The target was a protein from the fungus Rachicladosporium that contains the C-terminal domain of translation elongation factor IF5A.

Target sequence, possibly a single domain: MADEAQPVDRKRELQLSTLKDDGTLVLLNPDGSTYDDLKLPDNDTGKRIKKLYDLGHIFNVVVQTDDNGKDEVVDVVGTS

Starting nanobody sequence: EVQLVESGGGLVQAGGSLRLSCVASGIILSNHAMAWYRQPPGNERDWVATILLDRTNYADSVKGRFTVSRDNAKNTLYLQMNSLEPEDTATYYCWDRLNKIWGQGTLVTVSS

The site spanned the target's strands around Gln15 and Leu28, helical Tyr53, and loops around Pro30, Ile58 and Ser80. All three of the nanobody's binding loops (CDRs) reached it, along with framework Trp47. Numbering runs sequentially along each chain, without an antibody scheme. Every statement about binding rests on computed structures and their assessed interfaces, with nothing measured.

## Round 1: positions 55 and 57

The first variant combined p.Arg55Gln and p.Asn57Phe in CDR2. Arg55 had hydrogen-bonded to the target backbone at Ser17 and His57 and lain against Tyr53, while Asn57 had bonded to the backbone of Gly56 and Ile58. Predicted binding was greatly reduced, and no reliable pose emerged. Glutamine is shorter than arginine and phenylalanine lacks polar groups, so either may have broken this network.

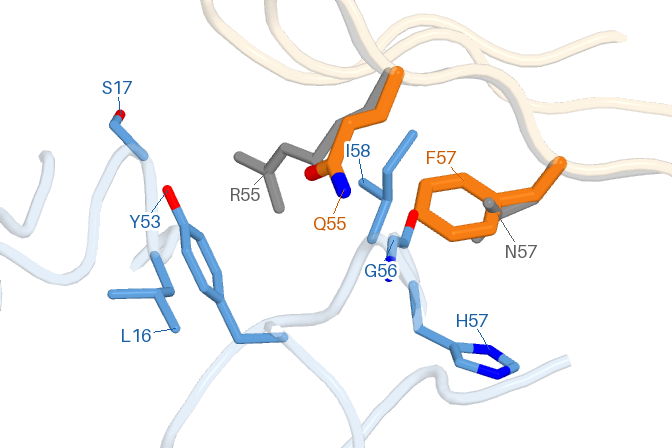
Substitutions p.Arg55Gln and p.Asn57Phe overlaid on the earlier pose near target Ser17, Tyr53 and Ile58, with old side chains gray, new ones orange and target residues blue. The close-ups each come from a single predicted structure, whose polar contacts are dashed; the description keeps to bonds found in a majority of the models.

## Round 2: position 33

In CDR1, p.Ala33Trp replaced a residue whose backbone hydrogen-bonded to target Gln15. Computed binding fell sharply. The variant could not be placed with confidence, perhaps because so close an approach left no room for an indole ring.

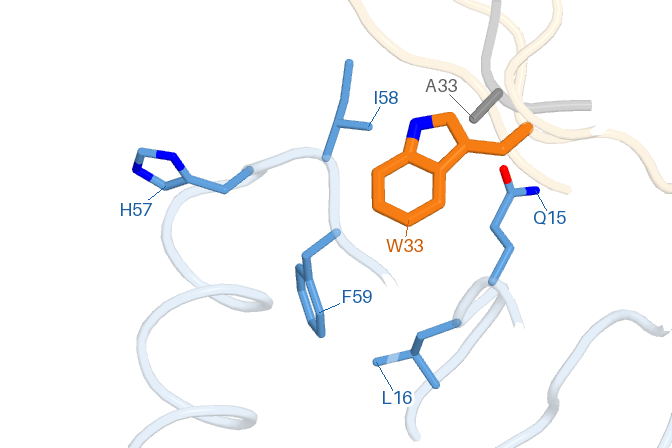
Substitution p.Ala33Trp beside target Gln15, Ile58 and Phe59.

## Round 3: position 32

The substitution p.His32Tyr changed a CDR1 residue that only grazed target Gln15 and Leu28. The result was a far poorer predicted binder with no dependable pose. Such faint contacts did not explain the loss, though histidine may have supported the loop's shape.

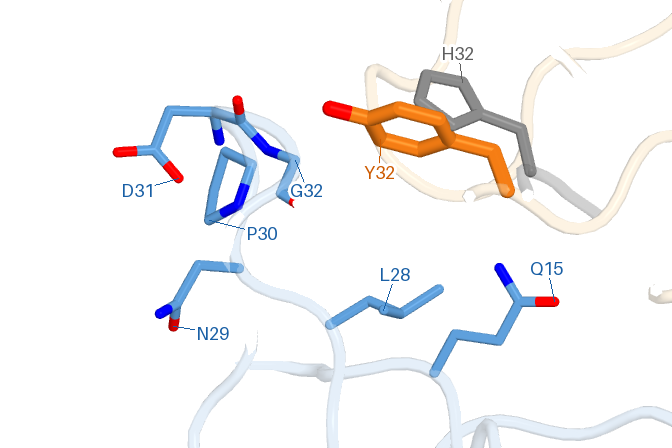
Substitution p.His32Tyr near target Gln15, Leu28 and Pro30.

## Round 4: position 99

In CDR3, p.Asn99Gln lengthened a side chain that had scarcely reached target Pro30. Predicted binding was improved. Gln99 hydrogen-bonded to the backbone of Pro30, the extra methylene probably bringing its amide within range. This variant became the best design so far.

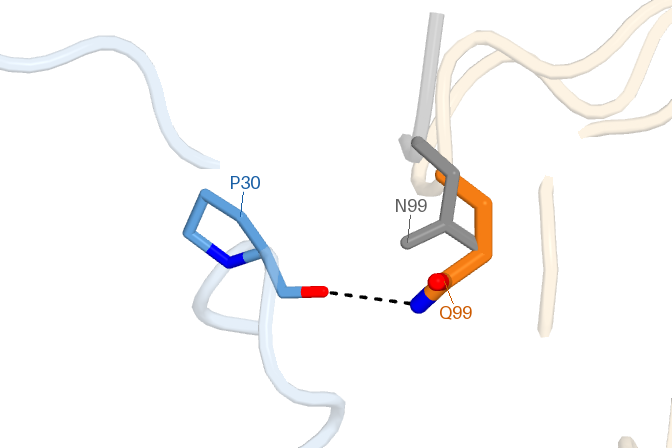
Substitution p.Asn99Gln beside target Pro30.

## Round 5: position 52

Next, p.Leu52Pro removed a CDR2 leucine that rested on target Gln15 and Ile58. Predicted binding was much weaker, and the pose was uncertain. Proline has less reach and constrains the backbone, so it may have both lost packing and distorted the loop.

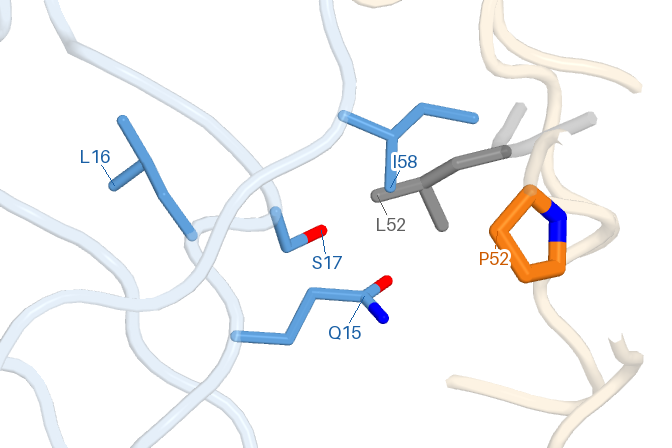
Substitution p.Leu52Pro near target Gln15 and Ile58.

## Round 6: positions 50 and 52

The pair p.Thr50His and p.Leu52His altered two CDR2 residues that lay against target Ile58, with Leu52 also touching Gln15. Computed binding went down steeply, leaving no credible pose. Polar, rigid rings may have fitted poorly against isoleucine, although neither histidine was tested alone.

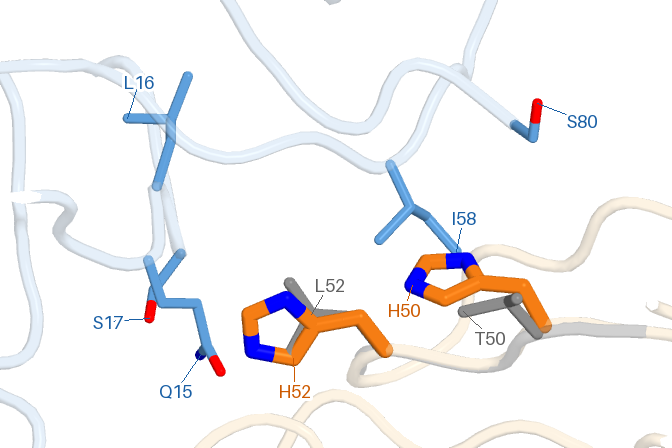
Substitutions p.Thr50His and p.Leu52His overlaid on the earlier pose near target Gln15, Ile58 and Ser80.

## Round 7: positions 33 and 52

Here p.Ala33Tyr accompanied p.Leu52Val. The backbone of Ala33 had bonded to target Gln15, and Leu52 had covered Gln15 and Ile58. This was a much poorer predicted binder, without a trustworthy pose. Crowding by tyrosine, the shorter reach of valine, or both could have been responsible.

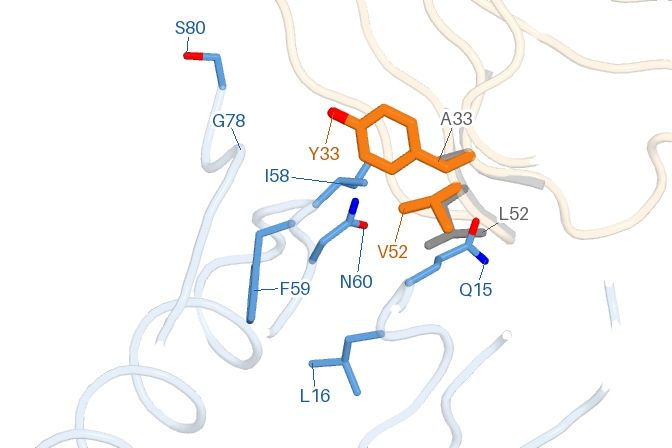
Substitutions p.Ala33Tyr and p.Leu52Val overlaid on the earlier pose near target Gln15, Ile58 and Phe59.

## Round 8: position 97

In CDR3, p.Arg97Ser replaced an arginine that hydrogen-bonded to the target backbone at Ile58, Gly78 and Ser80. Predicted binding was severely reduced, and no pose was convincing. Serine presumably could not bridge the two target loops as the long arginine, with its several donors, had done.

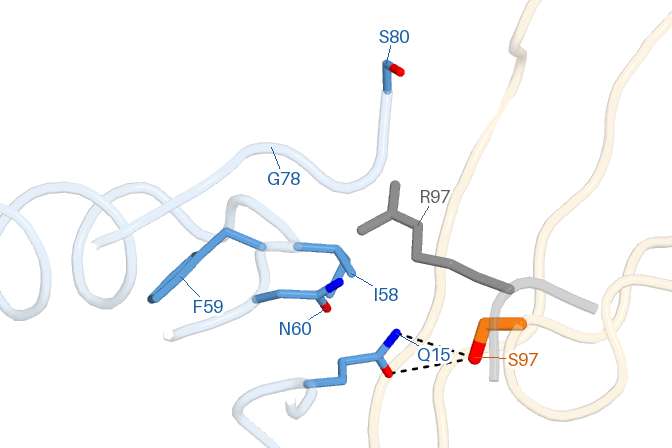
Substitution p.Arg97Ser near target Ile58, Gly78 and Ser80.

## Round 9: position 97

The substitution p.Arg97Asn put an amide in place of the same arginine, the link to target Ile58, Gly78 and Ser80. Computed binding dropped a long way. Asn97 bonded instead to target Gln15 and Asn60, which apparently did not make up for the lost backbone bonds.

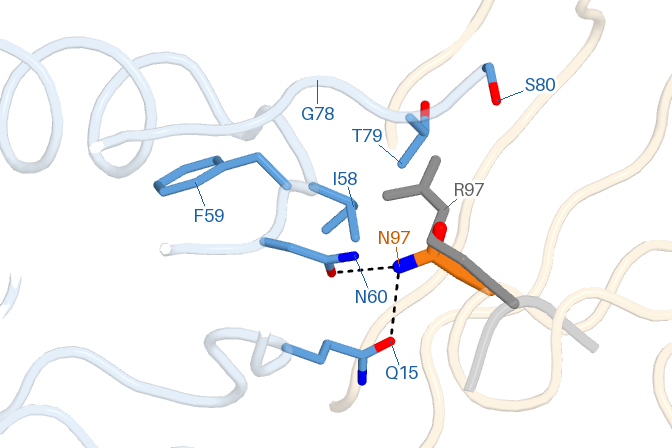
Substitution p.Arg97Asn among target Gln15, Ile58, Asn60 and Gly78.

## Round 10: positions 98 and 99

In CDR3, p.Leu98Pro was paired with the reversion p.Gln99Asn. Leu98 had nestled against target Leu28 and Pro30, and Gln99 had bonded to the Pro30 backbone. Predicted binding was far weaker, with no settled pose. Because the starting design had docked with Asn99, proline was the likelier cause, though it was not tested separately.

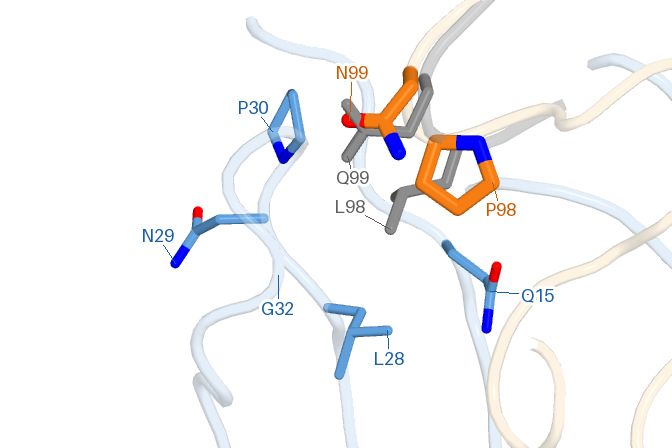
Substitutions p.Leu98Pro and p.Gln99Asn overlaid on the earlier pose near target Leu28 and Pro30.

## Round 11: positions 52 and 53

The CDR2 substitutions p.Leu52Arg and p.Leu53Pro came together. Leu52 had contacted target Gln15 and Ile58, and Leu53 had leaned on Ser17. Predicted binding was reduced.

The nanobody shifted. Arg52 bonded to the target backbone at Leu16, Ser17 and His57 and lay against Tyr53, while Pro53 only brushed Ser17 and Thr18. Binder Asn31 moved its backbone bond from Gln15 to Ser17 and, with His32, gained contact with target Leu28. However, binder Trp47 left Ser80 and Thr50 left Ile58, so the new contacts seemingly did not repay the old.

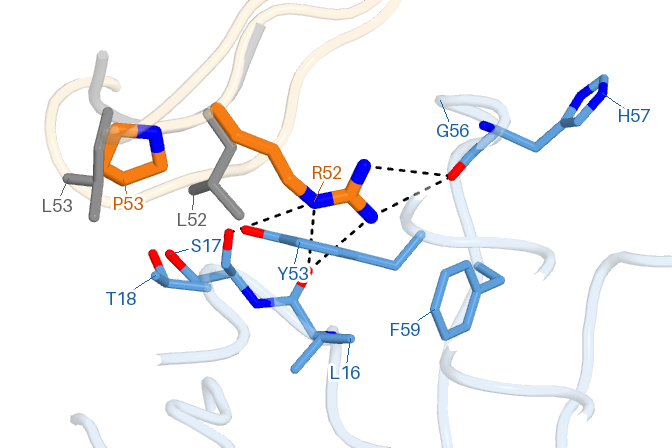
Substitutions p.Leu52Arg and p.Leu53Pro near target Leu16, Ser17 and Tyr53, with the old binder overlaid on the new pose.

## Round 12: positions 55 and 98

This variant carried p.Arg55Gly and p.Leu98Tyr. Arg55 had bonded to the target backbone at Ser17 and His57, and Leu98 had covered Leu28 and Pro30. Computed binding declined sharply, and the placement was unreliable. Glycine removed the arginine's side chain entirely and tyrosine may have been too bulky, but their effects could not be separated.

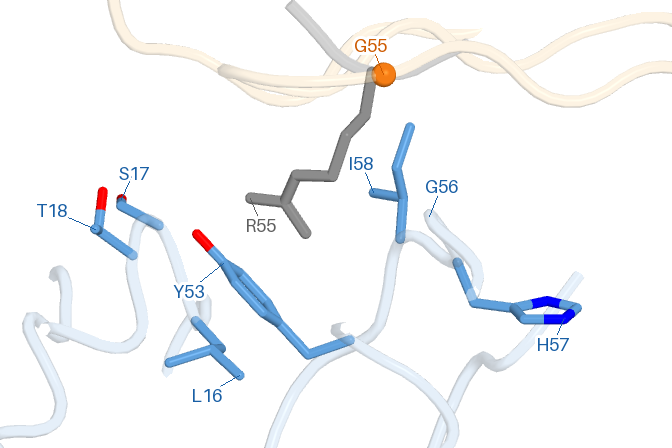
Substitution p.Arg55Gly overlaid on the earlier pose near target Ser17, Tyr53 and His57.

## Round 13: positions 97 and 98

The substitutions p.Arg97Asn and p.Leu98Gln changed CDR3's bonds to target Ile58, Gly78 and Ser80 and its packing against Leu28 and Pro30. A far poorer predicted binder resulted, with no reliable pose. Asn97 alone had already caused a large loss, so glutamine's share remained unclear.

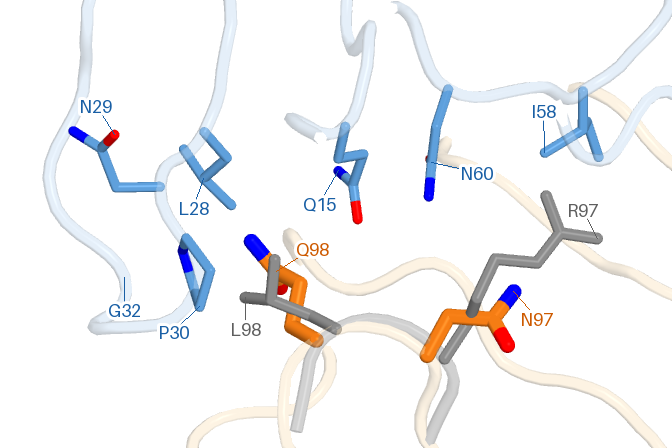
Substitutions p.Arg97Asn and p.Leu98Gln overlaid on the earlier pose near target Leu28, Pro30 and Ile58.

## Round 14: position 32

The substitution p.His32Tyr was tried again, now alongside Gln99, with the histidine still in marginal contact with target Gln15 and Leu28. Predicted binding was again much weaker and the pose unresolved. The contacts offered no explanation.

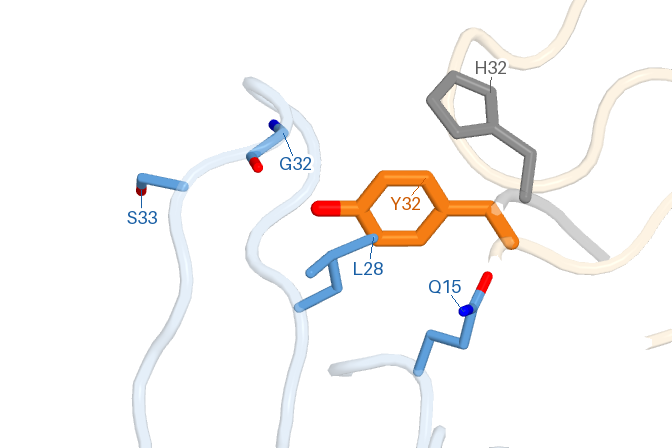
Substitution p.His32Tyr overlaid on the earlier pose near target Gln15 and Leu28.

## Round 15: positions 31 and 50

In this round p.Asn31Arg in CDR1 joined p.Thr50Ile in CDR2. Asn31 had bonded through its backbone to target Gln15, and Thr50 had touched Ile58. Computed binding went up, and both substitutions entered the best design so far.

Arg31 kept the backbone bond, lay along target Leu28, and hydrogen-bonded to Thr34 and the Gly32 backbone. Ile50 packed against both Ile58 and Ser80. Binder Asn57 traded its Ile58 contacts for Ser80, to which Arg97 also gained a bond. Arginine's reach and isoleucine's larger nonpolar surface plausibly helped, but neither could be credited alone.

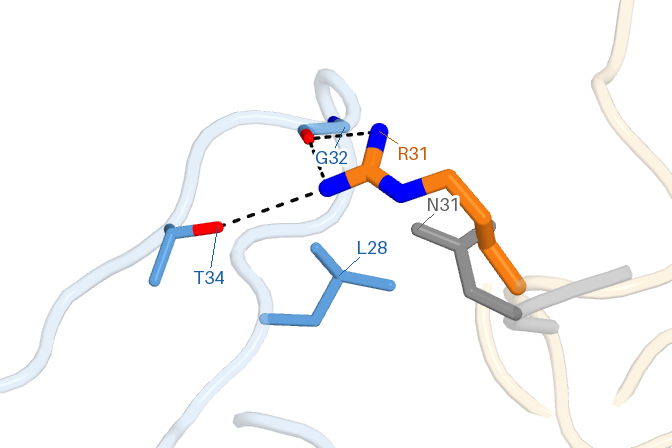
Substitution p.Asn31Arg beside target Leu28, Gly32 and Thr34.

## Round 16: position 98

The substitution p.Leu98Thr shortened a CDR3 side chain that rested on target Leu28, Asn29 and Pro30. Predicted binding was greatly reduced, and no credible pose remained. Smaller and more polar, threonine probably covered this largely nonpolar patch poorly.

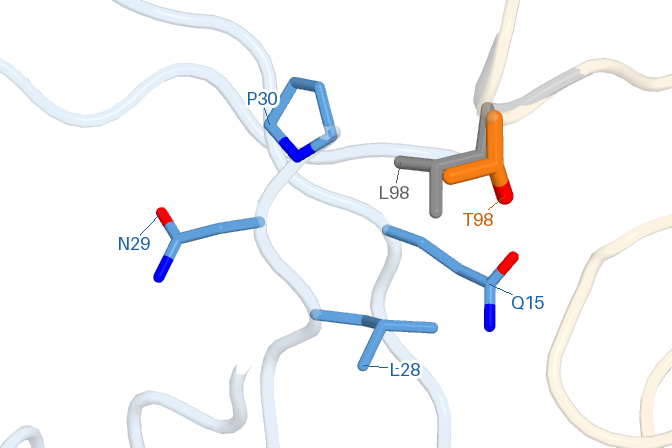
Substitution p.Leu98Thr overlaid on the earlier pose near target Leu28, Asn29 and Pro30.

## The resulting design

The best design overall came from round 15 and carried p.Asn31Arg, p.Thr50Ile and p.Asn99Gln. It was a far better predicted binder than the starting nanobody, with a confidently modelled interface.

Final nanobody sequence: EVQLVESGGGLVQAGGSLRLSCVASGIILSRHAMAWYRQPPGNERDWVAIILLDRTNYADSVKGRFTVSRDNAKNTLYLQMNSLEPEDTATYYCWDRLQKIWGQGTLVTVSS

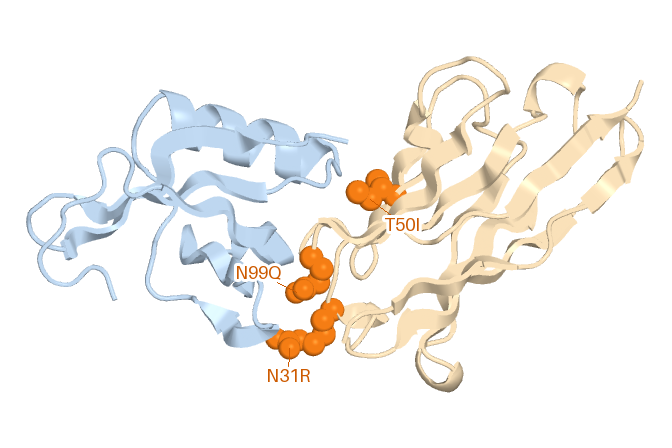
The final complex, with the target pale blue, the binder pale orange and side chains that differ from the start as orange spheres.

The predictions favored long hydrogen-bond donors that reached the target's exposed backbone: binder Arg97 at Ile58 and Gly78, Gln99 at Pro30 and, on evidence from paired substitutions, Arg55 at Ser17 and His57 and Arg31 at Gly32. They also favored aliphatic packing, with binder Leu52 and Ile50 on target Ile58 and binder Leu98 on Leu28 and Pro30. A small residue at binder position 33 appeared to suit the close approach to target Gln15. Binder Asn57 added backbone bonds, while the contact of Trp47 with target Ser80 and the salt bridge of Lys100 with target Glu13 were present but untested.

On these predictions, the changes to avoid were shortening binder Arg55 or Arg97, replacing Leu52 or Leu98, and introducing large aromatic rings at positions 32 or 33.